Client: The target is a DUF4325 domain-containing protein: MLIKLFEMYNTDILGTRYEGEKLRIILKKYLENTKDIIYIDFNNINVVTHSFLDQAVGTLFSEYGPIVFKRIKFKNAQNSVKSIGKLIKIDRVRDFIFKPDKYAYKKVPLHILNHFKSNYHRI

The starting minibinder is: DDLLEFLRELREFLRRRGGVSPEEEQEITLLVVDLFDYYYDDDDERSFKLSPQVRKRIREILRRIERRQ

A model of the two together, with the target as the first chain:
Amino acid sequence: MLIKLFEMYNTDILGTRYEGEKLRIILKKYLENTKDIIYIDFNNINVVTHSFLDQAVGTLFSEYGPIVFKRIKFKNAQNSVKSIGKLIKIDRVRDFIFKPDKYAYKKVPLHILNHFKSNYHRI
Amino acid sequence: DDLLEFLRELREFLRRRGGVSPEEEQEITLLVVDLFDYYYDDDDERSFKLSPQVRKRIREILRRIERRQ
């Protein structure tokens, strides 16, 4: 699954939690309904803030735990975007290890693929 | 799944041990992040498994903590 941010937002600057929430909703839908790796394509994106990435991805780590890092991958990200993503990962991993009661992590349903038949007929 | 099981066991070990220093906390955090750092370097499915060197370093830290108590 590939999410092209420039096509989704039609801008090269992604700065707000509101913008992050739009992406979060889409990511959450795929996390819960598929087992596929979700690629976020940052091509043509020049600026990403911590607020945007934290709302879009950081909150999903808080909800589902470390499985998010196995299911969500960045493509075509500039070093600044990668650095922000690393900071978010460090903060959430620290909480997961040393503050285990901070979040009530949900399971991601891996067996949903067995119910795929009606959703994938057009392929 | 092997990595997630390891992380749960690591949490339980550390929960039962008091006195993890801020330096140890940071060192363990960064080693675990290295296990997850496939966003930027590698599509290899082995990113879900512990590397022998990272696992060895984590065990060395845990043994030091255990001996201190």
């Amino acid at each position: 699954m590939l999410i092209k941010l420039f096509e989704m937002y039609n801008t090269d600057i992604l700065g707000t939690r509101y913008e992050g929430e739009k992406l979060r909703i889409i990511l959450k839908k795929y996390l819960e309904n598929t087992k596929d790796i979700i690629y976020i394509d940052f091509n043509n994106i020049n600026v990403v803030t911590h607020s945007f990435l934290d709302q879009a991805v950081g909150t999903l780590f808080s909800e589902y735990g470390p499985i998010v890092f196995k299911r969500i991958k960045f493509k075509n990200a500039q070093n600044s975007v990668k650095s922000i993503g690393k900071l978010i990962k460090i903060d959430r991993v620290r909480d997961f290890i040393f503050k285990p009661d901070k979040y009530a992590y949900k399971k991601v349903p891996l067996h949903i693929l067995n119910h795929f038949k009606s959703n994938y007929h057009r392929i | 799944d092997d990595l997630l099981e390891f992380l749960r066991e690591l949490r339980e070990f550390l929960r039962r041990r008091g006195g993890v220093s801020p330096e140890e906390e940071q060192e363990i955090t960064l080693l675990v992040v290295d296990l997850f750092d496939y966003y930027y370097d590698d599509d290899d499915e082995r990113s879900f498994k512990l590397s022998p060197q990272v696992r060895k370093r984590i065990r060395e830290i845990l043994r030091r903590i255990e001996r201190r108590q």

Consultant: Every structure and binding outcome here is computed rather than measured.

Client: Binder residue D41 sits in a loop and makes no lasting contact with the target. Assess whether D41->A damages binding.

Consultant: It doesn't; predicted binding improves. A41 only grazes the target's K73, but the binder repositions: its Y40 gains a backbone hydrogen bond to K73, while its L7 leaves the target's P66. Removing the aspartate may let this end settle more favorably. This candidate becomes the template.

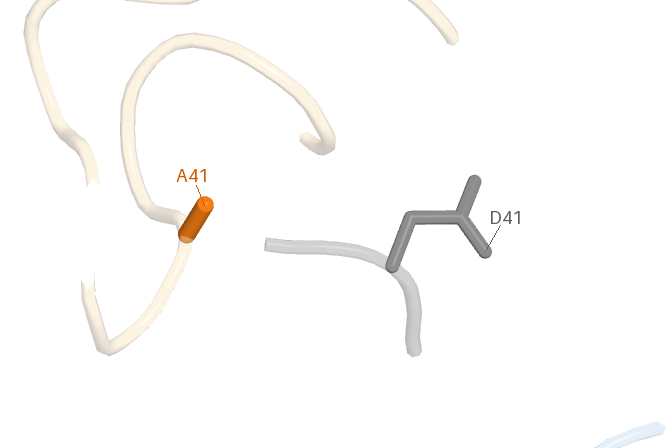
D41->A, with no target residue near enough to draw; close-ups show old side chains in gray, new ones in orange and target residues in blue. These views use one predicted model apiece and draw its polar contacts as dashes; the discussion ignores those that don't recur across predictions.

Client: The binder's Y40, in helix 2, rests against the target's F69 and K70, besides that backbone bond. Does Y40->F weaken or strengthen binding?

Consultant: It weakens predicted binding, so the template stays. F40 keeps those contacts and adds the target's P66, but the binder moves, and its L7 and R11 lose touch with the target's F96 and I97, respectively. Only a hydroxyl is removed, so that group may help position the binder.

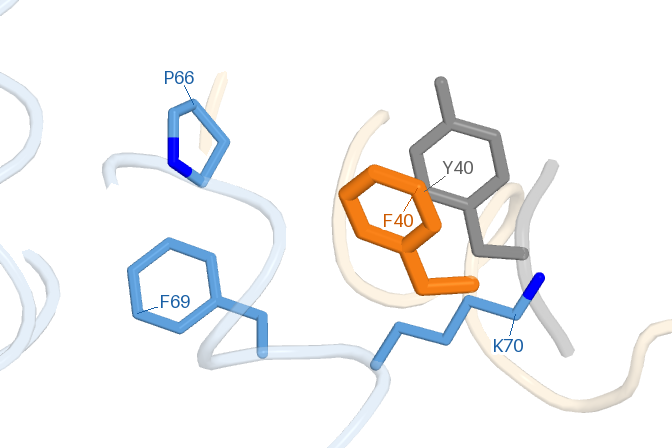
Y40->F beside the target's P66, F69 and K70.

Client: Tell me if L10->N, V20->F, Q26->A and A41->E together compromise binding. The binder's L10 touches the target's I97, and Q26 hydrogen-bonds to its R94. V20 and A41 just brush its F98 and K73.

Consultant: Yes, predicted binding is severely compromised. F20 leans on F98 and E41 still grazes K73, but N10 and A26 lose their contacts, and the binder's L14 slips off F98. Giving up both a hydrophobic contact and a hydrogen bond probably hurts, though no single mutation can be blamed.

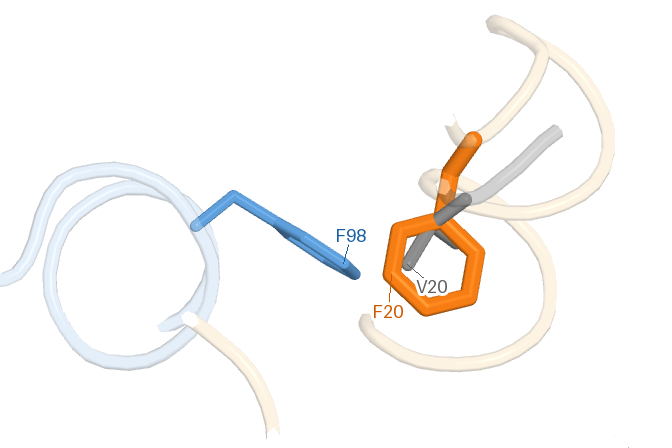
V20->F beside the target's F98.

Client: In binder helix 2, E25 touches the target's R94 and F98, Q26 bonds to R94, L30 meets I90, and V33 meets K86, K89, I90 and V93. Does combining E25->P, Q26->D, L30->S and V33->M sacrifice binding strength?

Consultant: Yes, a great deal of predicted strength is sacrificed. The candidate has no reliable placement, so its contacts can't be read. Proline may disturb the helix, and serine offers little to the hydrophobic I90.

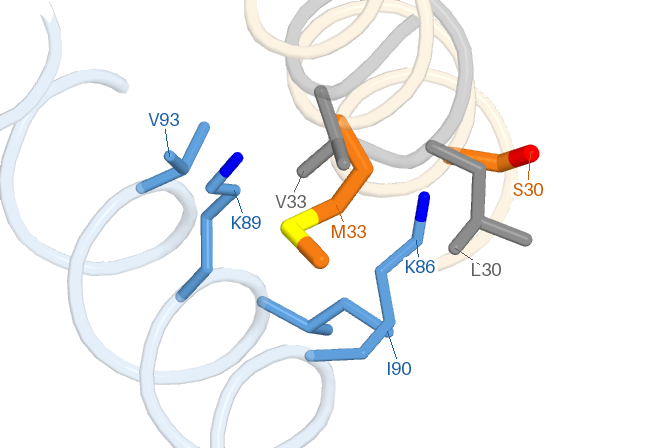
V33->M and L30->S with the target's K86, K89, I90 and V93.

Client: The binder's V54, in helix 3, stays clear of the target. Hypothetically, would V54->I make binding worse or better?

Consultant: Neither, in the prediction. I54 also stays clear, and a similar side chain away from the interface probably changes little. The template keeps valine.

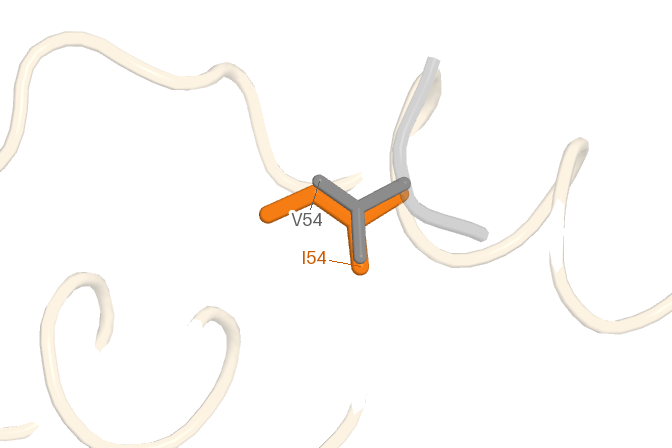
V54->I, with no target residue near enough to draw.

Client: With D1->E, L10->V, T29->L and Y40->V, does the binder become less sticky? Its D1 is off the interface, L10 touches the target's I97, T29 meets I90 and R94, and Y40 contacts F69, K70 and K73.

Consultant: Yes, it is predicted to be far less sticky, and its position on the target is uncertain. The short valines may fail to reach what leucine and tyrosine reach, though their effects can't be separated from the other mutations.

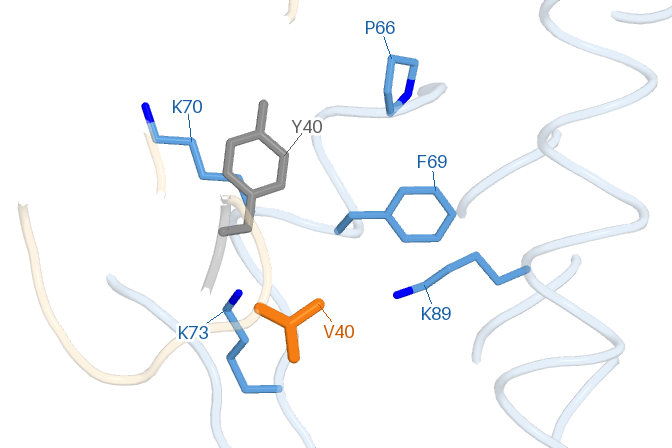
Y40->V with the target's P66, F69, K70, K73 and K89.

Client: Assess whether L14->I, E25->I, Q26->K and V33->P damage binding. The binder's L14 and E25 touch the target's F98, E25 and Q26 engage its R94, and V33 spans K86, K89, I90 and V93.

Consultant: They do; predicted binding suffers badly. I14 and I25 keep F98, but neither I25 nor K26 engages R94, and P33 retains only I90. The binder's T29, L30 and V32 also lose hydrophobic contacts. A mid-helix proline plausibly distorts this face, and lysine is a poor partner for arginine.

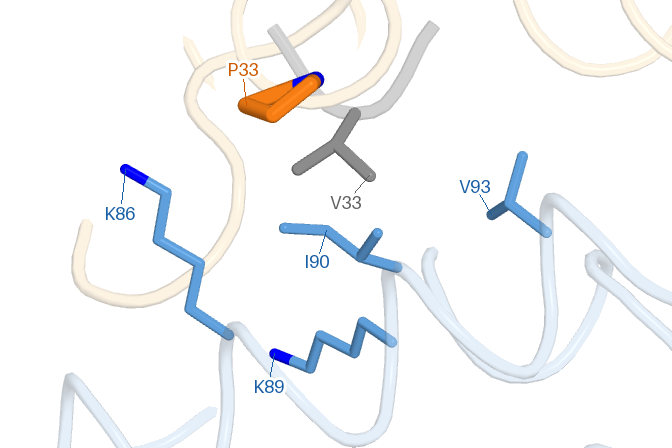
V33->P with the target's K86, K89, I90 and V93.

Client: The binder's R11, in helix 1, hydrogen-bonds to the backbone of the target's F96 and lies against F96 and I97. Does R11->Q weaken or strengthen binding?

Consultant: Neither; predicted binding is steady. Q11 keeps the bond and both contacts, and as the binder shifts, its T29 reaches the target's V93. Glutamine can also donate a hydrogen bond, so the positive charge seems dispensable. The template is unchanged.

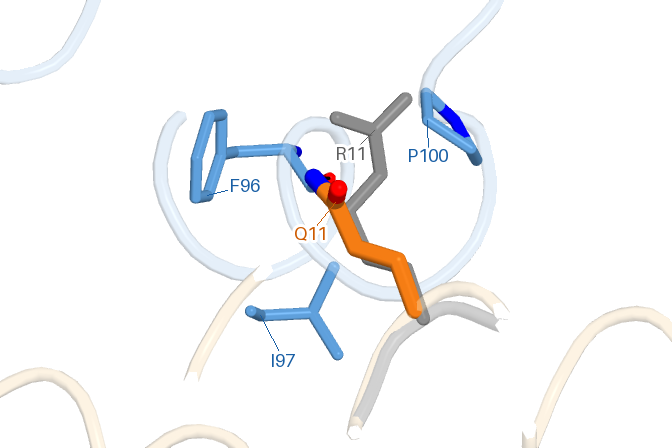
R11->Q beside the target's F96, I97 and P100.

Client: Tell me if R11->Q compromises binding when joined by L7->F, F36->L and R55->M. The binder's L7 touches the target's F96, F36 covers P66, F69 and V93, and R55 is off the interface.

Consultant: It doesn't; the combination strengthens predicted binding, and all four mutations enter the template. F7 spans the target's F96 and I97, while Q11 keeps its backbone bond and now touches P100. L36 retains P66 and F69, and M55 makes no contact. The binder's T29 gains the target's V93, and Y40 gains I67.

The larger ring at 7 may cover the hydrophobic patch better. Since R11->Q alone is neutral, the gain likely needs at least one of the others, but none is isolated.

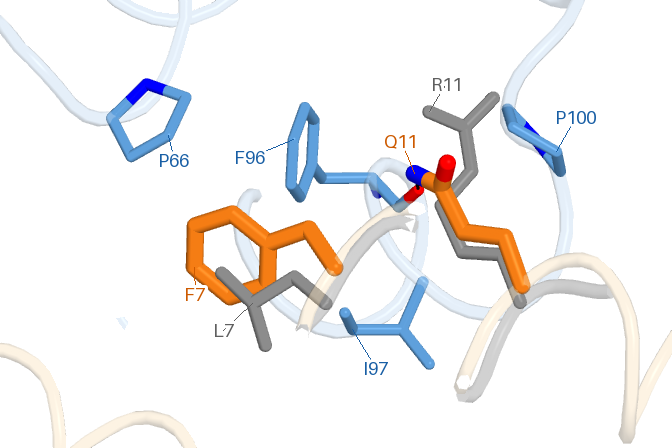
R11->Q and L7->F with the target's P66, F96, I97 and P100.

Client: Does the set F6->V, L30->F, V32->T and D37->I sacrifice binding strength? The binder's F6 makes no contact, L30 meets the target's I90, V32 meets V93 and I97, and D37 forms a salt bridge with K89.

Consultant: Yes, predicted strength falls sharply, and no trustworthy arrangement emerges. Isoleucine cannot form the salt bridge, and threonine brings a hydroxyl to a hydrophobic spot. Either could contribute.

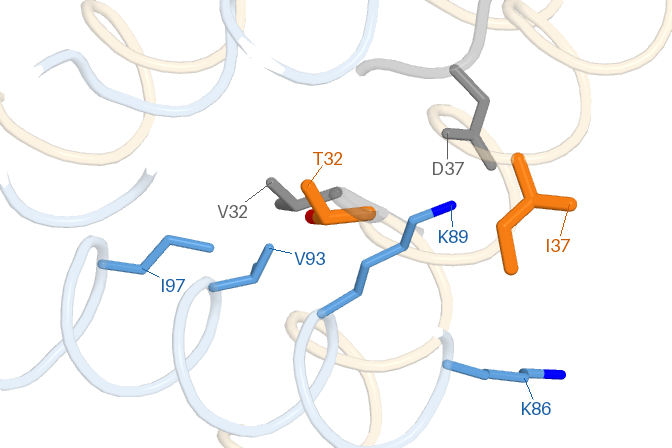
V32->T and D37->I with the target's K86, K89, V93 and I97.

Client: The binder's T29 now sits against the target's I90, V93 and R94. Hypothetically, would T29->I make binding worse or better?

Consultant: Neither better nor worse, as modelled. I29 keeps all three and adds the target's F98, but the binder's E25 loses R94. The gain and loss may cancel. Threonine stays in the template.

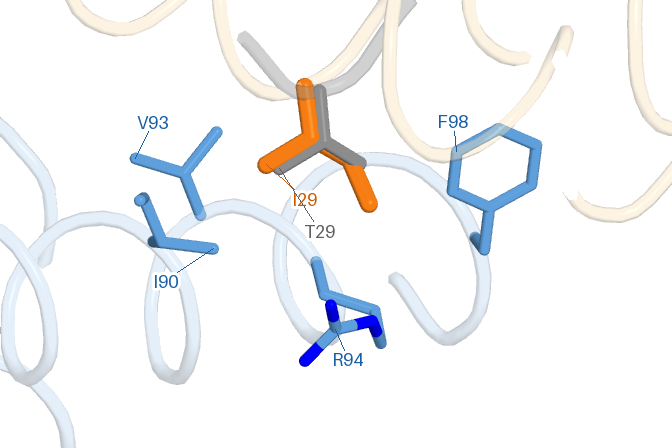
T29->I among the target's I90, V93, R94 and F98.

Client: The binder's Q11 bonds to the target's F96 backbone and touches P100. With Q11->Y, does the binder become less sticky?

Consultant: Yes, much less sticky in the prediction. Y11 keeps the bond but trades P100 for the target's I97 and F116, and the binder moves, bringing its F7 against F116 too. A rigid ring may fit less well here than flexible glutamine or arginine, despite the new contacts.

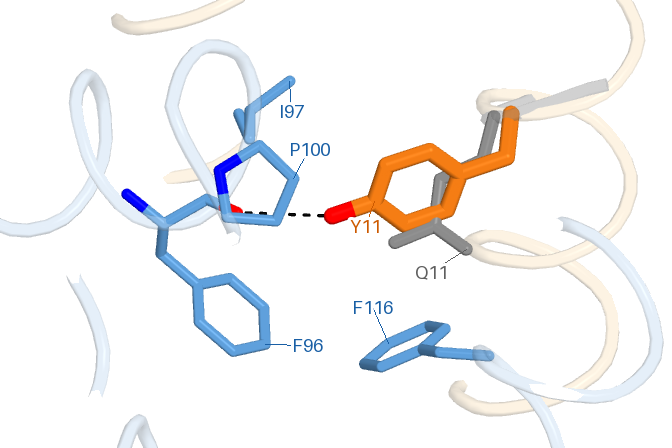
Q11->Y with the target's F96, I97, P100 and F116.

Client: The binder's F13, in helix 1, has no regular contact with the target. Assess whether F13->L damages binding.

Consultant: It does; predicted binding suffers greatly. L13 makes no contact either, yet the binder shifts. Its Q11 abandons the target's F96 and P100 for N119, and its R15 approaches the like-charged R122 of the target. F13 may brace the binder's own fold, an indirect role that these contacts can't confirm.

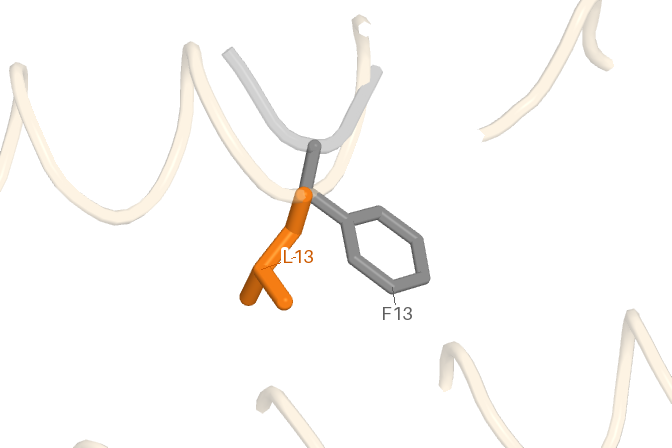
F13->L, with no target residue near enough to draw.

Client: Do D2->Y, F6->M, E25->P and F48->W weaken or strengthen binding? The binder's D2 and F6 are off the interface, E25 touches the target's R94 and F98, and loop residue F48 skims K70, I112 and F116.

Consultant: They greatly weaken predicted binding, leaving no dependable model of the complex. Both candidates with proline at 25 fare this way, which could reflect a disturbed helix, but each carries other mutations.

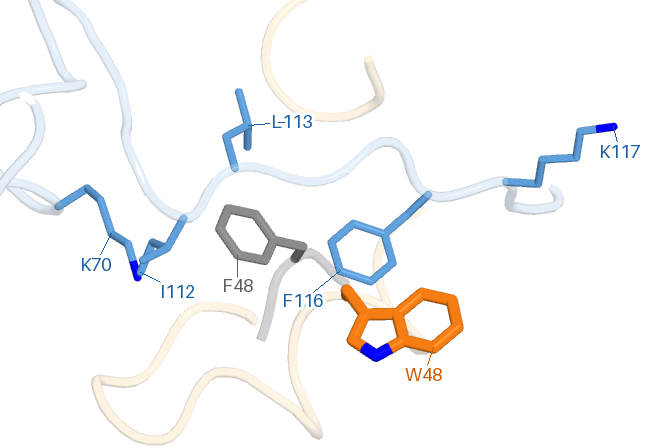
F48->W with the target's K70, I112, L113, F116 and K117.

Client: Tell me if E25->L, Q26->E, Y40->F and L62->W compromise binding. The binder's E25 and Q26 engage the target's R94, E25 also meets F98, Y40 lies on I67, F69 and K70, and L62 makes no contact.

Consultant: Yes, predicted binding is heavily compromised, and the placement is too doubtful to give contacts. Y40->F is unfavorable alone on an earlier template, so it probably contributes. Altering both partners of R94 may add to the loss.

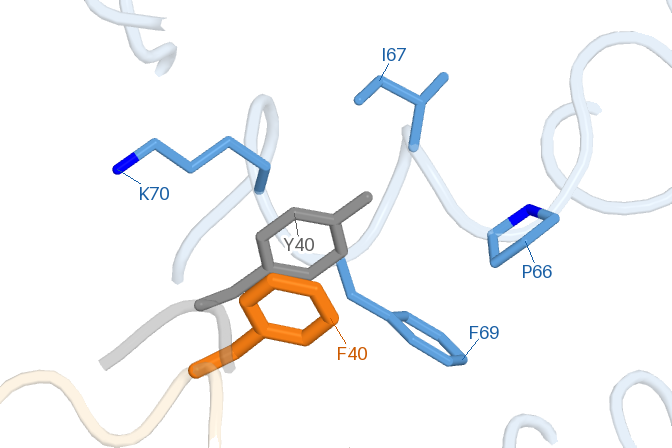
Y40->F with the target's P66, I67, F69 and K70.

Client: Do E9->N, E25->R, V32->G and Y40->L sacrifice binding strength? The binder's E9 makes no contact, E25 meets the target's R94 and F98, V32 meets V93 and I97, and Y40 meets I67, F69 and K70.

Consultant: Yes, the predicted loss is large. N9 stays off the interface, and R25 keeps its contacts but puts a positive charge beside R94. G32 hardly reaches V93 and I97, while L40 swaps I67 for P66. Glycine probably leaves a gap and loosens the helix, though the blame may be shared.

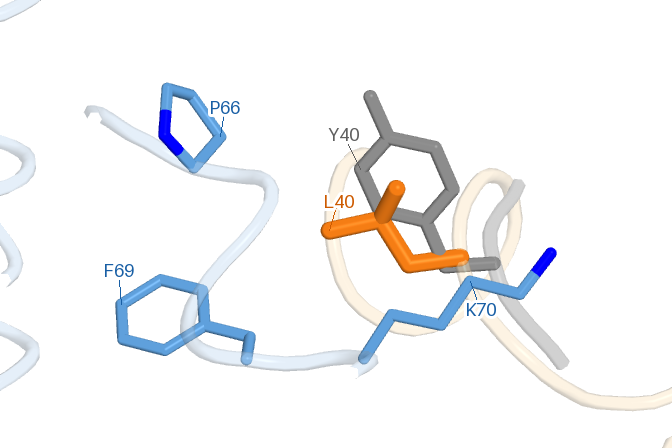
Y40->L beside the target's P66, F69 and K70.

Client: Hypothetically, would F7->W, L36->M, Y40->R and F48->L make binding worse or better? The binder's F7 covers the target's F96 and I97, L36 touches P66 and F69, Y40 meets I67, F69 and K70, and F48 skims K70, I112 and F116.

Consultant: Far worse, by prediction. W7 loses I97 and L48 loses contact, although M36 adds the target's V93. R40 keeps F69 and makes a backbone bond to K73, but loses I67 and K70 and lies near the target's positive K89. Repulsion and thinner hydrophobic coverage may both matter.

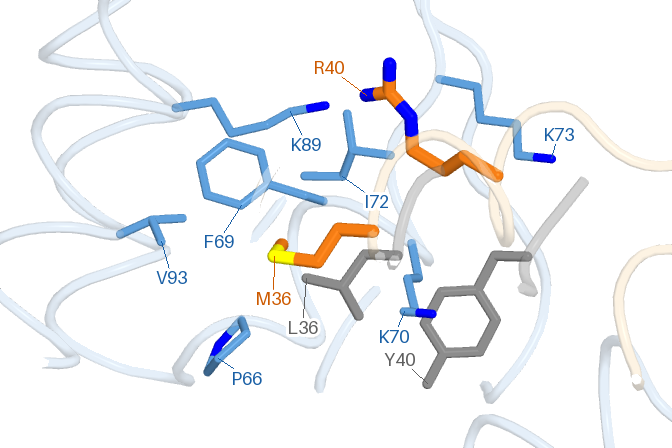
Y40->R and L36->M with target residues including P66, F69, K70, K73 and K89.

Client: With Y40->N alone, replacing the ring that lies on the target's I67, F69 and K70, does the binder become less sticky?

Consultant: Yes, predicted stickiness drops steeply. N40 holds only F69. The binder shifts, its L36 leaving the target's P66 and its Q11 leaving P100, and a new salt bridge from its D37 to the target's K86 doesn't compensate. Polarity without the broad ring appears insufficient.

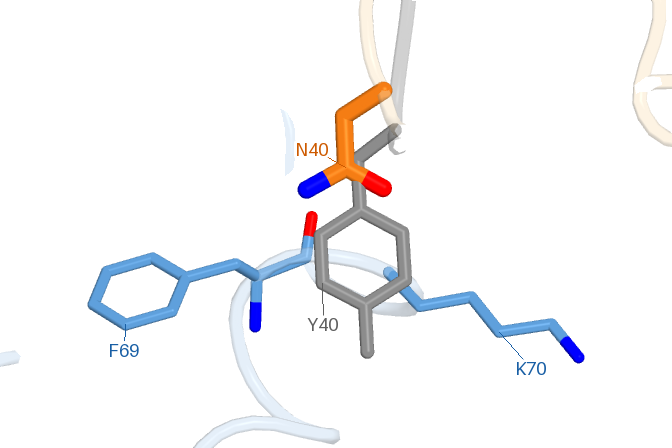
Y40->N beside the target's F69 and K70.

Client: Which design comes out best overall?

Consultant: The template carrying L7->F, R11->Q, F36->L, D41->A and R55->M. It is predicted to bind far better than the starting design, with a confidently modelled interface.

Its sequence is: DDLLEFFRELQEFLRRRGGVSPEEEQEITLLVVDLLDYYYADDDERSFKLSPQVMKRIREILRRIERRQ

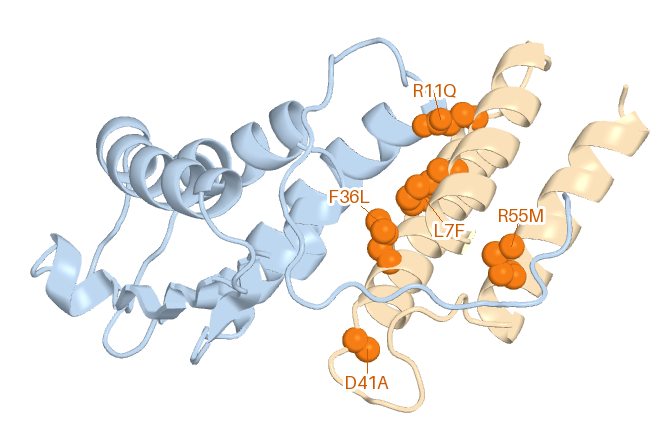
The final complex, with the target in pale blue, the binder in pale orange and the side chains that differ from the start as orange spheres.

Client: What does this target want from a binder?

Consultant: The predictions favor a hydrophobic face across two helices, edged with polar contacts. In binder helix 1, F7, L10 and L14 cover the target's F96, I97 and F98. Position 11 suits a flexible hydrogen-bond donor, glutamine or arginine, for the F96 backbone.

In binder helix 2, I28, L30, V32 and V33 supply aliphatic side chains for the target's I90, V93, I97 and F98, and position 29 accepts threonine or isoleucine. The binder's E25 and Q26 engage the target's R94, and its acidic D37 pairs with K89. Binder L36 and Y40 cover the target's P66, I67, F69 and K70. Tyrosine is favored at 40, for both its ring and its hydroxyl, and alanine is preferred to aspartate at 41.

Single mutations argue against phenylalanine or asparagine at 40, tyrosine at 11, and leucine in place of F13, even though F13 lies off the interface. More tentatively, because the evidence comes from combined mutations, the predictions favor avoiding proline or glycine in helix 2, small or polar replacements on the hydrophobic face, and positive charges beside the target's K89 and R94.